# A helical minibinder against ubiquitin-related modifier 1

The starting design is a 67-residue minibinder that rests its first and third helices against ubiquitin-related modifier 1 from Sordariales.

Target sequence: MAPEPETMPISVDFLGGLDTLFSNKTSHTISLPLLNPSDSSPANVGFLISYLVKHHLKHPRTEFFVQDDGHLTPGILVLINEADWELEGEEECELKAGDKVVFVSTMHGG

Starting binder sequence: HSNFRRSKEWQKQKRIILELIQNPDLDDDEFEERMEEFIEELDLDDEDILENFYDILYEVYEWKRSR

Modelled complex:
Amino acid sequence: MAPEPETMPISVDFLGGLDTLFSNKTSHTISLPLLNPSDSSPANVGFLISYLVKHHLKHPRTEFFVQDDGHLTPGILVLINEADWELEGEEECELKAGDKVVFVSTMHGG
Amino acid sequence: HSNFRRSKEWQKQKRIILELIQNPDLDDDEFEERMEEFIEELDLDDEDILENFYDILYEVYEWKRSR
């Protein structure tokens, strides 16, 4: 078995009710692999989302965070170091150690 | 594109939340004043939806202050 991949700390906060999907905890420090294992590319926000779904999302109502195709459910705002991810490249934005990512759901209570 | 009305409401909600997070000088008095303005701007007729958005805004404000 190959050694465990090298990781970096990413700060992730969940607001707008999303914390209930992630162990009822608003603030997390995620040990994120430096490389996406599927293609060896540098970890980006899209990889972080898939990583969160696989390893940290423990609630049966997964549709509140991601759609069946793995993209974020509409109405979730993403900030990377306090900047709207639309300005940073969305899923393709590369992450570095110590980056701060915030997810805010606006679809709460609908 | 998809539903134009839904996209328009999403853009309003997103802008409001971004304003709270990105404003370095926001204090309690200014937050309360801005909340009144946000409600008028949203033009929502469903009080349950509006009330839930209020809860989100207070959560974001408290989170920002706790950082």

On helix 1, binder W10, K14, I17, L18 and I21 cover a patch around target strand residues L77 and L79. K14 also forms salt bridges with target D84 and E86, and Q22 hydrogen-bonds to the backbone of target E82. On helix 3, binder N52 and I56 meet target H108 and T106, E59 lies by target L15 and G16, and W63 sits against target D13, L15 and V102.

All structures and effects here come from a structure prediction model, and real binding may differ. Each candidate is compared with the baseline, the best design so far.

## The edges of the site and helix 3

The first candidate combines W10F, Q22R and R67K, and predicted affinity is about unchanged. The smaller ring of F10 stays against target G75 and T106 but leaves L77, while R22 keeps the hydrogen bond to the E82 backbone. K67 just grazes target D13, where R67 has no stable contact. Binder L18 and I21 lose touch with target D84 and L79, respectively. None of the mutations is kept.

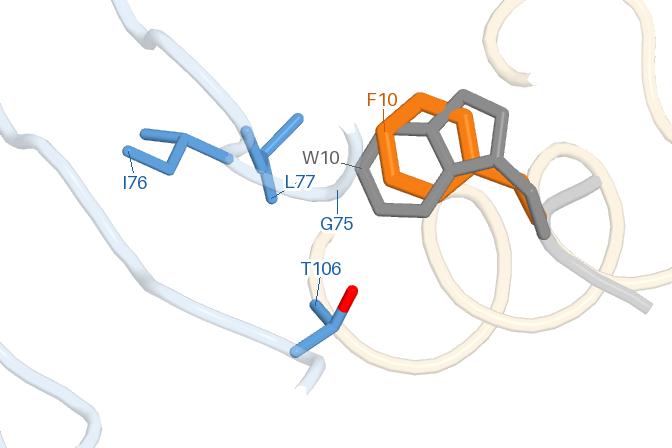
W10F beside target G75, I76, L77 and T106, with the old side chain in gray, the new one in orange and target residues in blue. These views use one predicted model apiece and draw its polar contacts as dashes; only those that persist from model to model count as bonds in the text.

I49A is predicted to be harmless, though no improvement. Binder I49, on helix 3, only brushes target G110, and alanine makes no lasting contact, so this bulk seems to contribute little. The baseline stays.

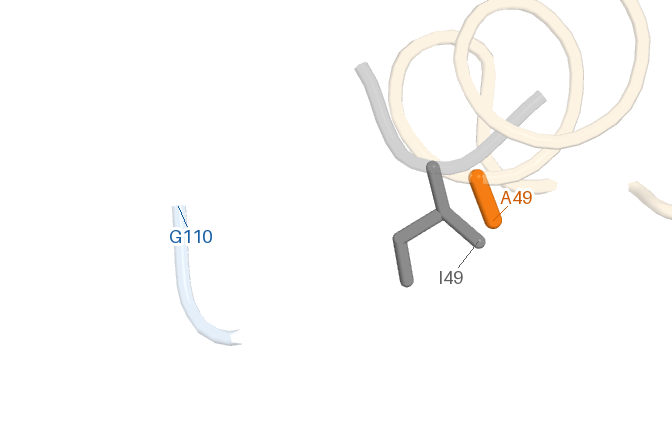
I49A near target G110.

With E59R, V60G and R67K, the candidate falls far behind in the prediction and has no reliable placement on the target. In the baseline, binder E59 touches target L15 and hydrogen-bonds to the G16 backbone, and V60 lightly meets target L15 and V104. Arginine may be too long for this spot, and glycine tends to destabilize a helix, but neither mutation can be blamed separately. All three are dropped.

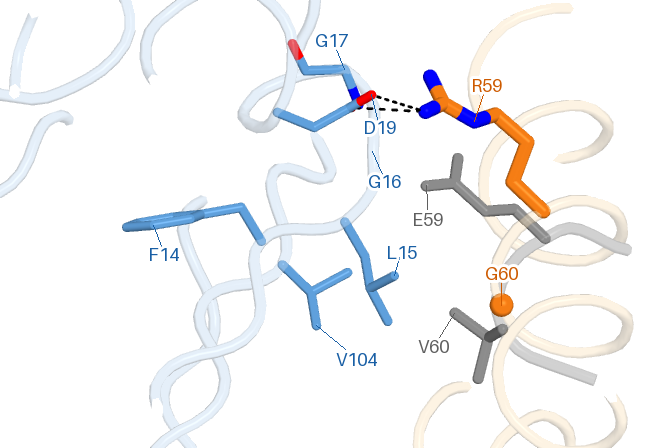
E59R and V60G with target F14, L15, G16, G17, D19 and V104.

## Helix 1 over the target's L77

I17A is predicted to be harmful. Binder I17 lies against target L77, which alanine can hardly reach. A new contact between binder I56 and target G16 does not make up the difference. Since this mutation comes alone, it suggests that position 17 needs enough nonpolar bulk to cover the leucine, and I17 is retained.

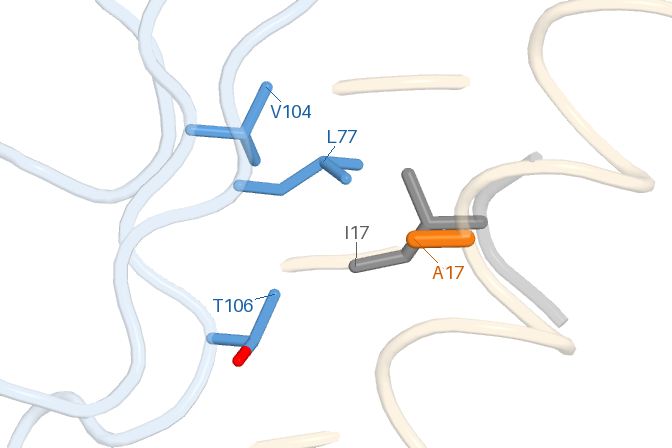
I17A facing target L77, V104 and T106.

The candidate carrying K14W, N52D and R67Q is predicted to bind more weakly. W14 touches target I76 and L77 but cannot form the lysine's salt bridges to D84 and E86. D52 remains against target H108, and Q67 skims target D13 and K100. Nearby, binder I17 gains target V104 while W10 loses L77. The missing charge pairing is a plausible cause, though it is not isolated, and the set is discarded.

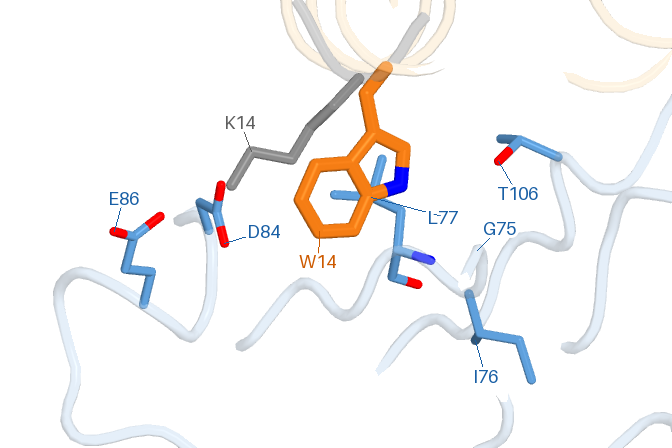
K14W among target G75, I76, L77, D84, E86 and T106.

## The G16 loop and the aromatic flanks

E59N comes out ahead in the prediction. Binder E59 hydrogen-bonds to the backbone of target G16, but it also holds a negative charge close to target D19. The shorter, neutral asparagine keeps the bond and gives up the contact with L15. Relief from charge repulsion, in a side chain that still fits the loop, probably explains the gain. N59 enters the baseline.

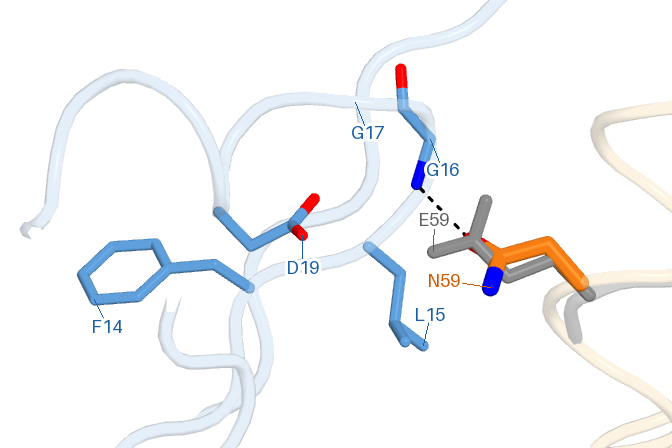
E59N beside target F14, L15, G16, G17 and D19.

For W10F, L18I and I56V together, predicted affinity is higher. F10 keeps target G75 and L77 and trades T106 for I76. I18 holds target L79 and D84 but lets go of L77. V56 exchanges firm contact with target T106 for light touches on G16, V104, S105 and H108, and binder N52 settles against H108. The smaller or reshaped side chains may seat the two helices better, but the credit cannot be divided, and W10F has already appeared in a neutral combination. All three are carried forward.

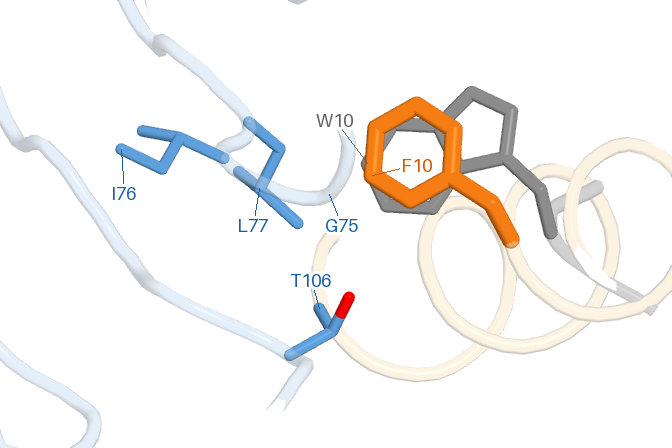
W10F against target G75, I76, L77 and T106.

I21D, N52T and W63Y are jointly predicted to be very harmful, and the model cannot place this binder with confidence. Baseline I21 covers target L79 and E82, so aspartate would put a negative charge beside a leucine and a glutamate. N52 hydrogen-bonds to target H108, while W63 bonds to target D13 and covers L15 and V102. Any of these interactions could be the critical loss. The baseline is unchanged.

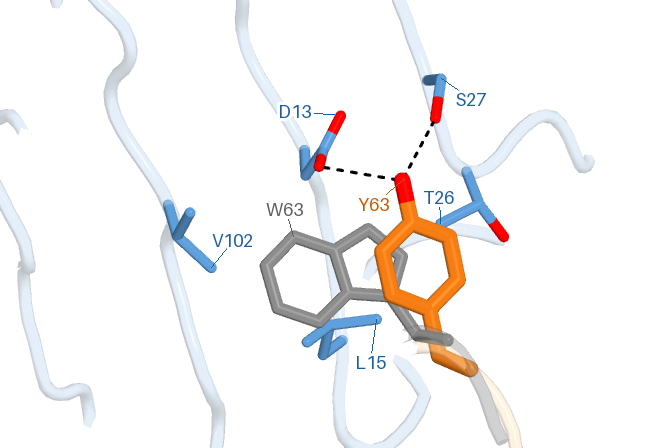
W63Y with target D13, L15, T26, S27 and V102.

Combining F10L, Q22N and W63F gives a much lower predicted affinity. L10 makes no steady contact where phenylalanine spans target G75, I76 and L77. The shorter N22 still touches target E82 but misses its backbone hydrogen bond. F63 stays by target D13 and L15 and swaps V102 for T26, but without tryptophan's ring NH it cannot bond to D13. The losses are spread across the interface and may add up. Nothing is adopted.

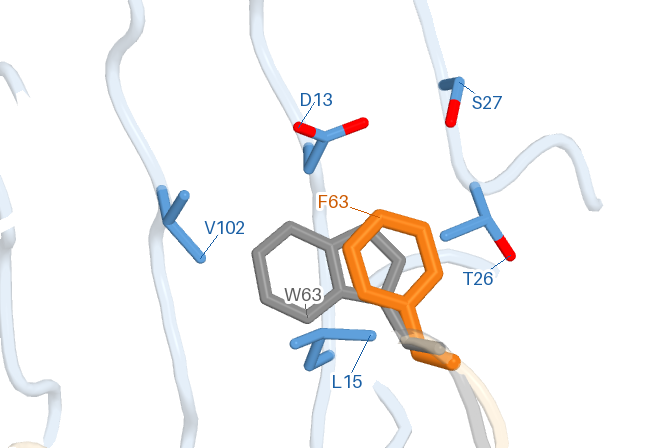
W63F with target D13, L15, T26, S27 and V102.

## The nonpolar center and the T106 loop

The prediction puts I17V, I21V and N52Q level with the baseline. V17 keeps target L77 and adds V104, and V21 keeps target L79 and E82, so valine seems large enough at both positions. Q52 gives up the hydrogen bond to target H108 and only grazes M107. Binder V56 gains target G16 while F10 loses I76. These shifts may offset one another, and the baseline stands.

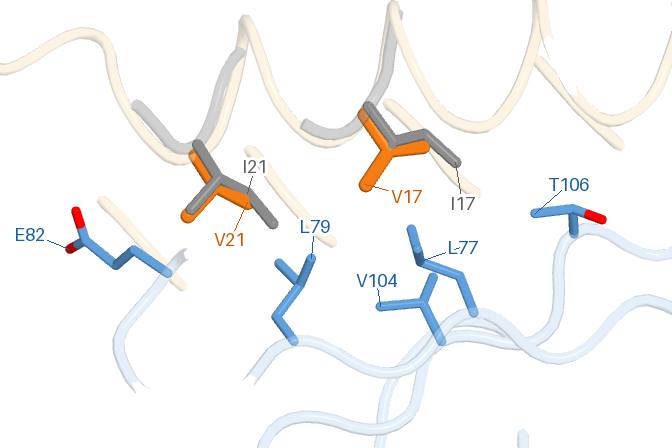
I17V and I21V over target L77, L79, E82, V104 and T106.

R6Q leaves predicted affinity about where it is. In the binder's opening loop, R6 has no stable partner, whereas glutamine reaches target P74. This peripheral contact appears to be worth little, and the mutation is not kept.

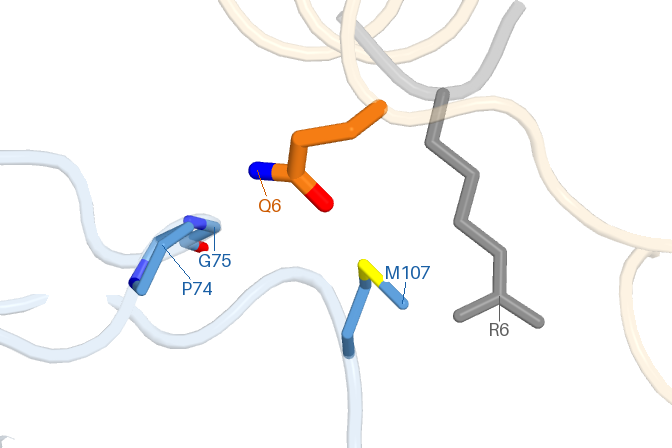
R6Q near target P74, G75 and M107.

With K14M, I18V and N52R, the design is predicted to bind far more weakly, and no dependable bound arrangement emerges. Methionine could mimic the nonpolar stem of K14 but not its salt bridges to target D84 and E86. Valine offers less bulk than I18 toward target L79, and arginine is much longer than the asparagine that bonds to target H108. Their separate effects are unknown, and all three are left out.

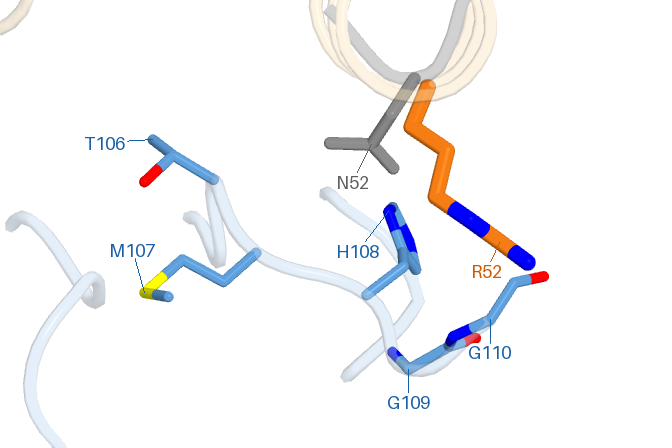
N52R, with the variant laid onto the baseline's pose, beside target T106, M107, H108, G109 and G110.

The combination K8E, Q13M and E36P is predicted to be helpful. On helix 1, Q13 scarcely meets target T106, while the flexible, nonpolar methionine lies properly against it, possibly covering the threonine's methyl group. Neither position 8 nor position 36, on helix 2, contacts the target steadily before or after. M13 is the visible explanation, but effects on the binder's charge or shape cannot be excluded. All three join the baseline.

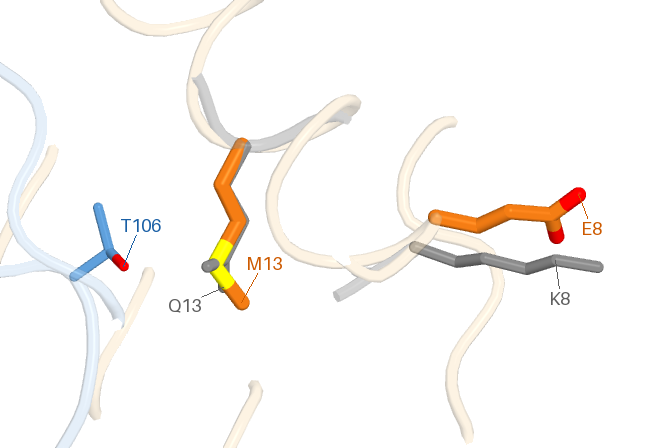
Q13M and K8E, shown with target T106.

## Helix 1 from the acidic rim to G75

K14Y, I18N and V56L come out far behind in the prediction. Y14 preserves the lysine's contact with target L77 and D84 but not its salt bridges. Polar N18 loses target D84 and hardly reaches L79. L56 presses more fully against target V104 and T106, while binder N52 loses a hydrogen bond to the T106 backbone. Losing both charge pairing and nonpolar cover probably outweighs the added contact. The set is dropped.

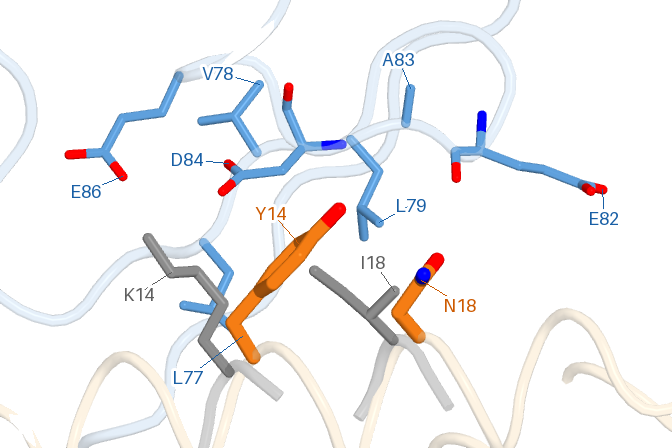
K14Y and I18N beside target L77, V78, L79, E82, A83, D84 and E86.

Q22R on its own is predicted to be neutral. Arginine keeps the hydrogen bond to the backbone of target E82 and lies more closely along that residue, but no salt bridge appears. Reaching the backbone seems to matter more than charge here, and Q22 stays.

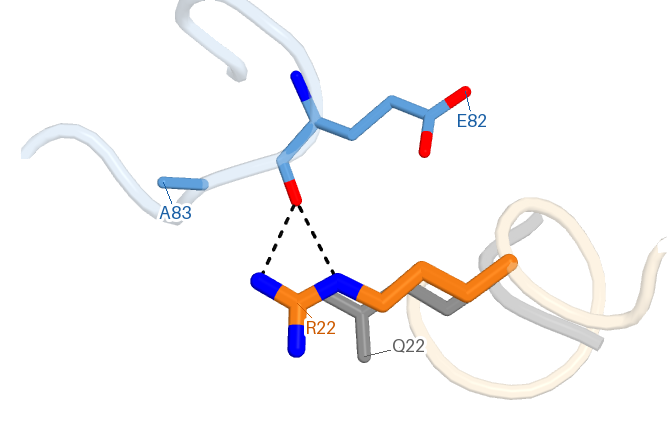
Q22R next to target E82 and A83.

F10Y makes no clear difference to predicted affinity. Tyrosine retains target G75 but leaves I76 and L77, while binder I17 gains target V104 and I18 loses L79. The contacts do not explain why these losses cost so little. The baseline keeps F10.

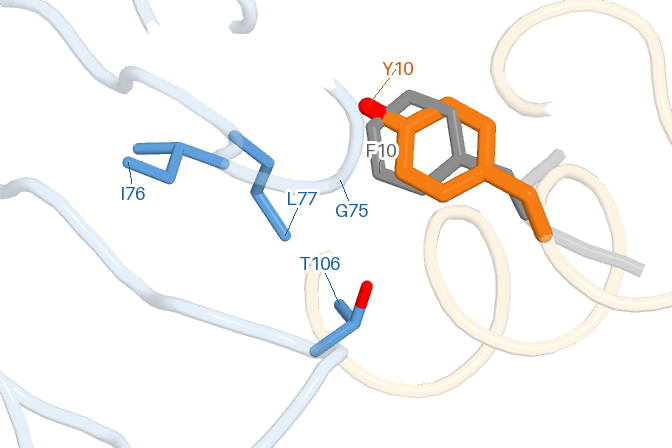
F10Y beside target G75, I76, L77 and T106.

## What the target wants

The best design carries K8E, W10F, Q13M, L18I, E36P, I56V and E59N. It comes out far ahead of the start in the prediction, with a confidently modelled interface in which the unmutated R67 also forms a salt bridge with target D13.

Final binder sequence: HSNFRRSEEFQKMKRIIIELIQNPDLDDDEFEERMPEFIEELDLDDEDILENFYDVLYNVYEWKRSR

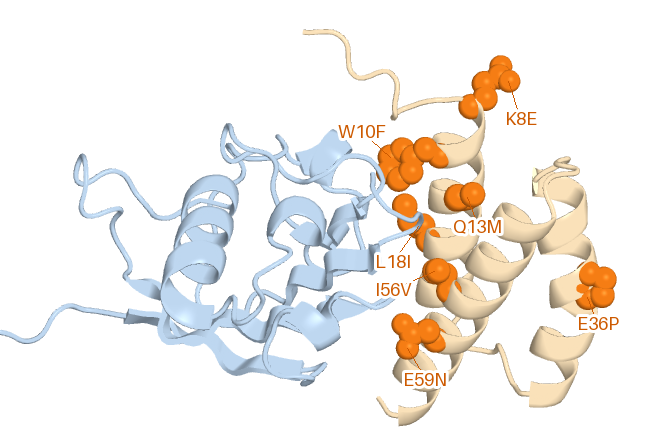
The final complex, with the target in pale blue, the binder in pale orange and side chains that differ from the start as orange spheres.

Along helix 1, the predictions favor nonpolar cover for target L77 and L79 from binder positions 17, 18 and 21. Isoleucine suits all three, and valine appears tolerated at 17 and 21. They also favor an aromatic ring at 10 over target G75, and lysine at 14 to pair with target D84 and E86. Methionine at 13 fits against target T106, and glutamine or arginine at 22 reaches the E82 backbone.

Along helix 3, they favor a short, neutral hydrogen-bonding residue at 59, where asparagine meets the target's G16 backbone without repelling D19. Tryptophan at 63 both bonds to target D13 and covers L15 and V102. Asparagine at 52 and valine at 56 fit by the target's T106–H108 loop, while binder positions 6 and 49 seem to matter little.

The clearest things to avoid, from single mutations, are alanine at 17 and glutamate at 59. The predictions also argue against removing the charge at 14, placing polar residues at 18 or 21, replacing W63, using leucine at 10, or pairing arginine at 59 with glycine at 60, although these warnings rest on mutations made in combination.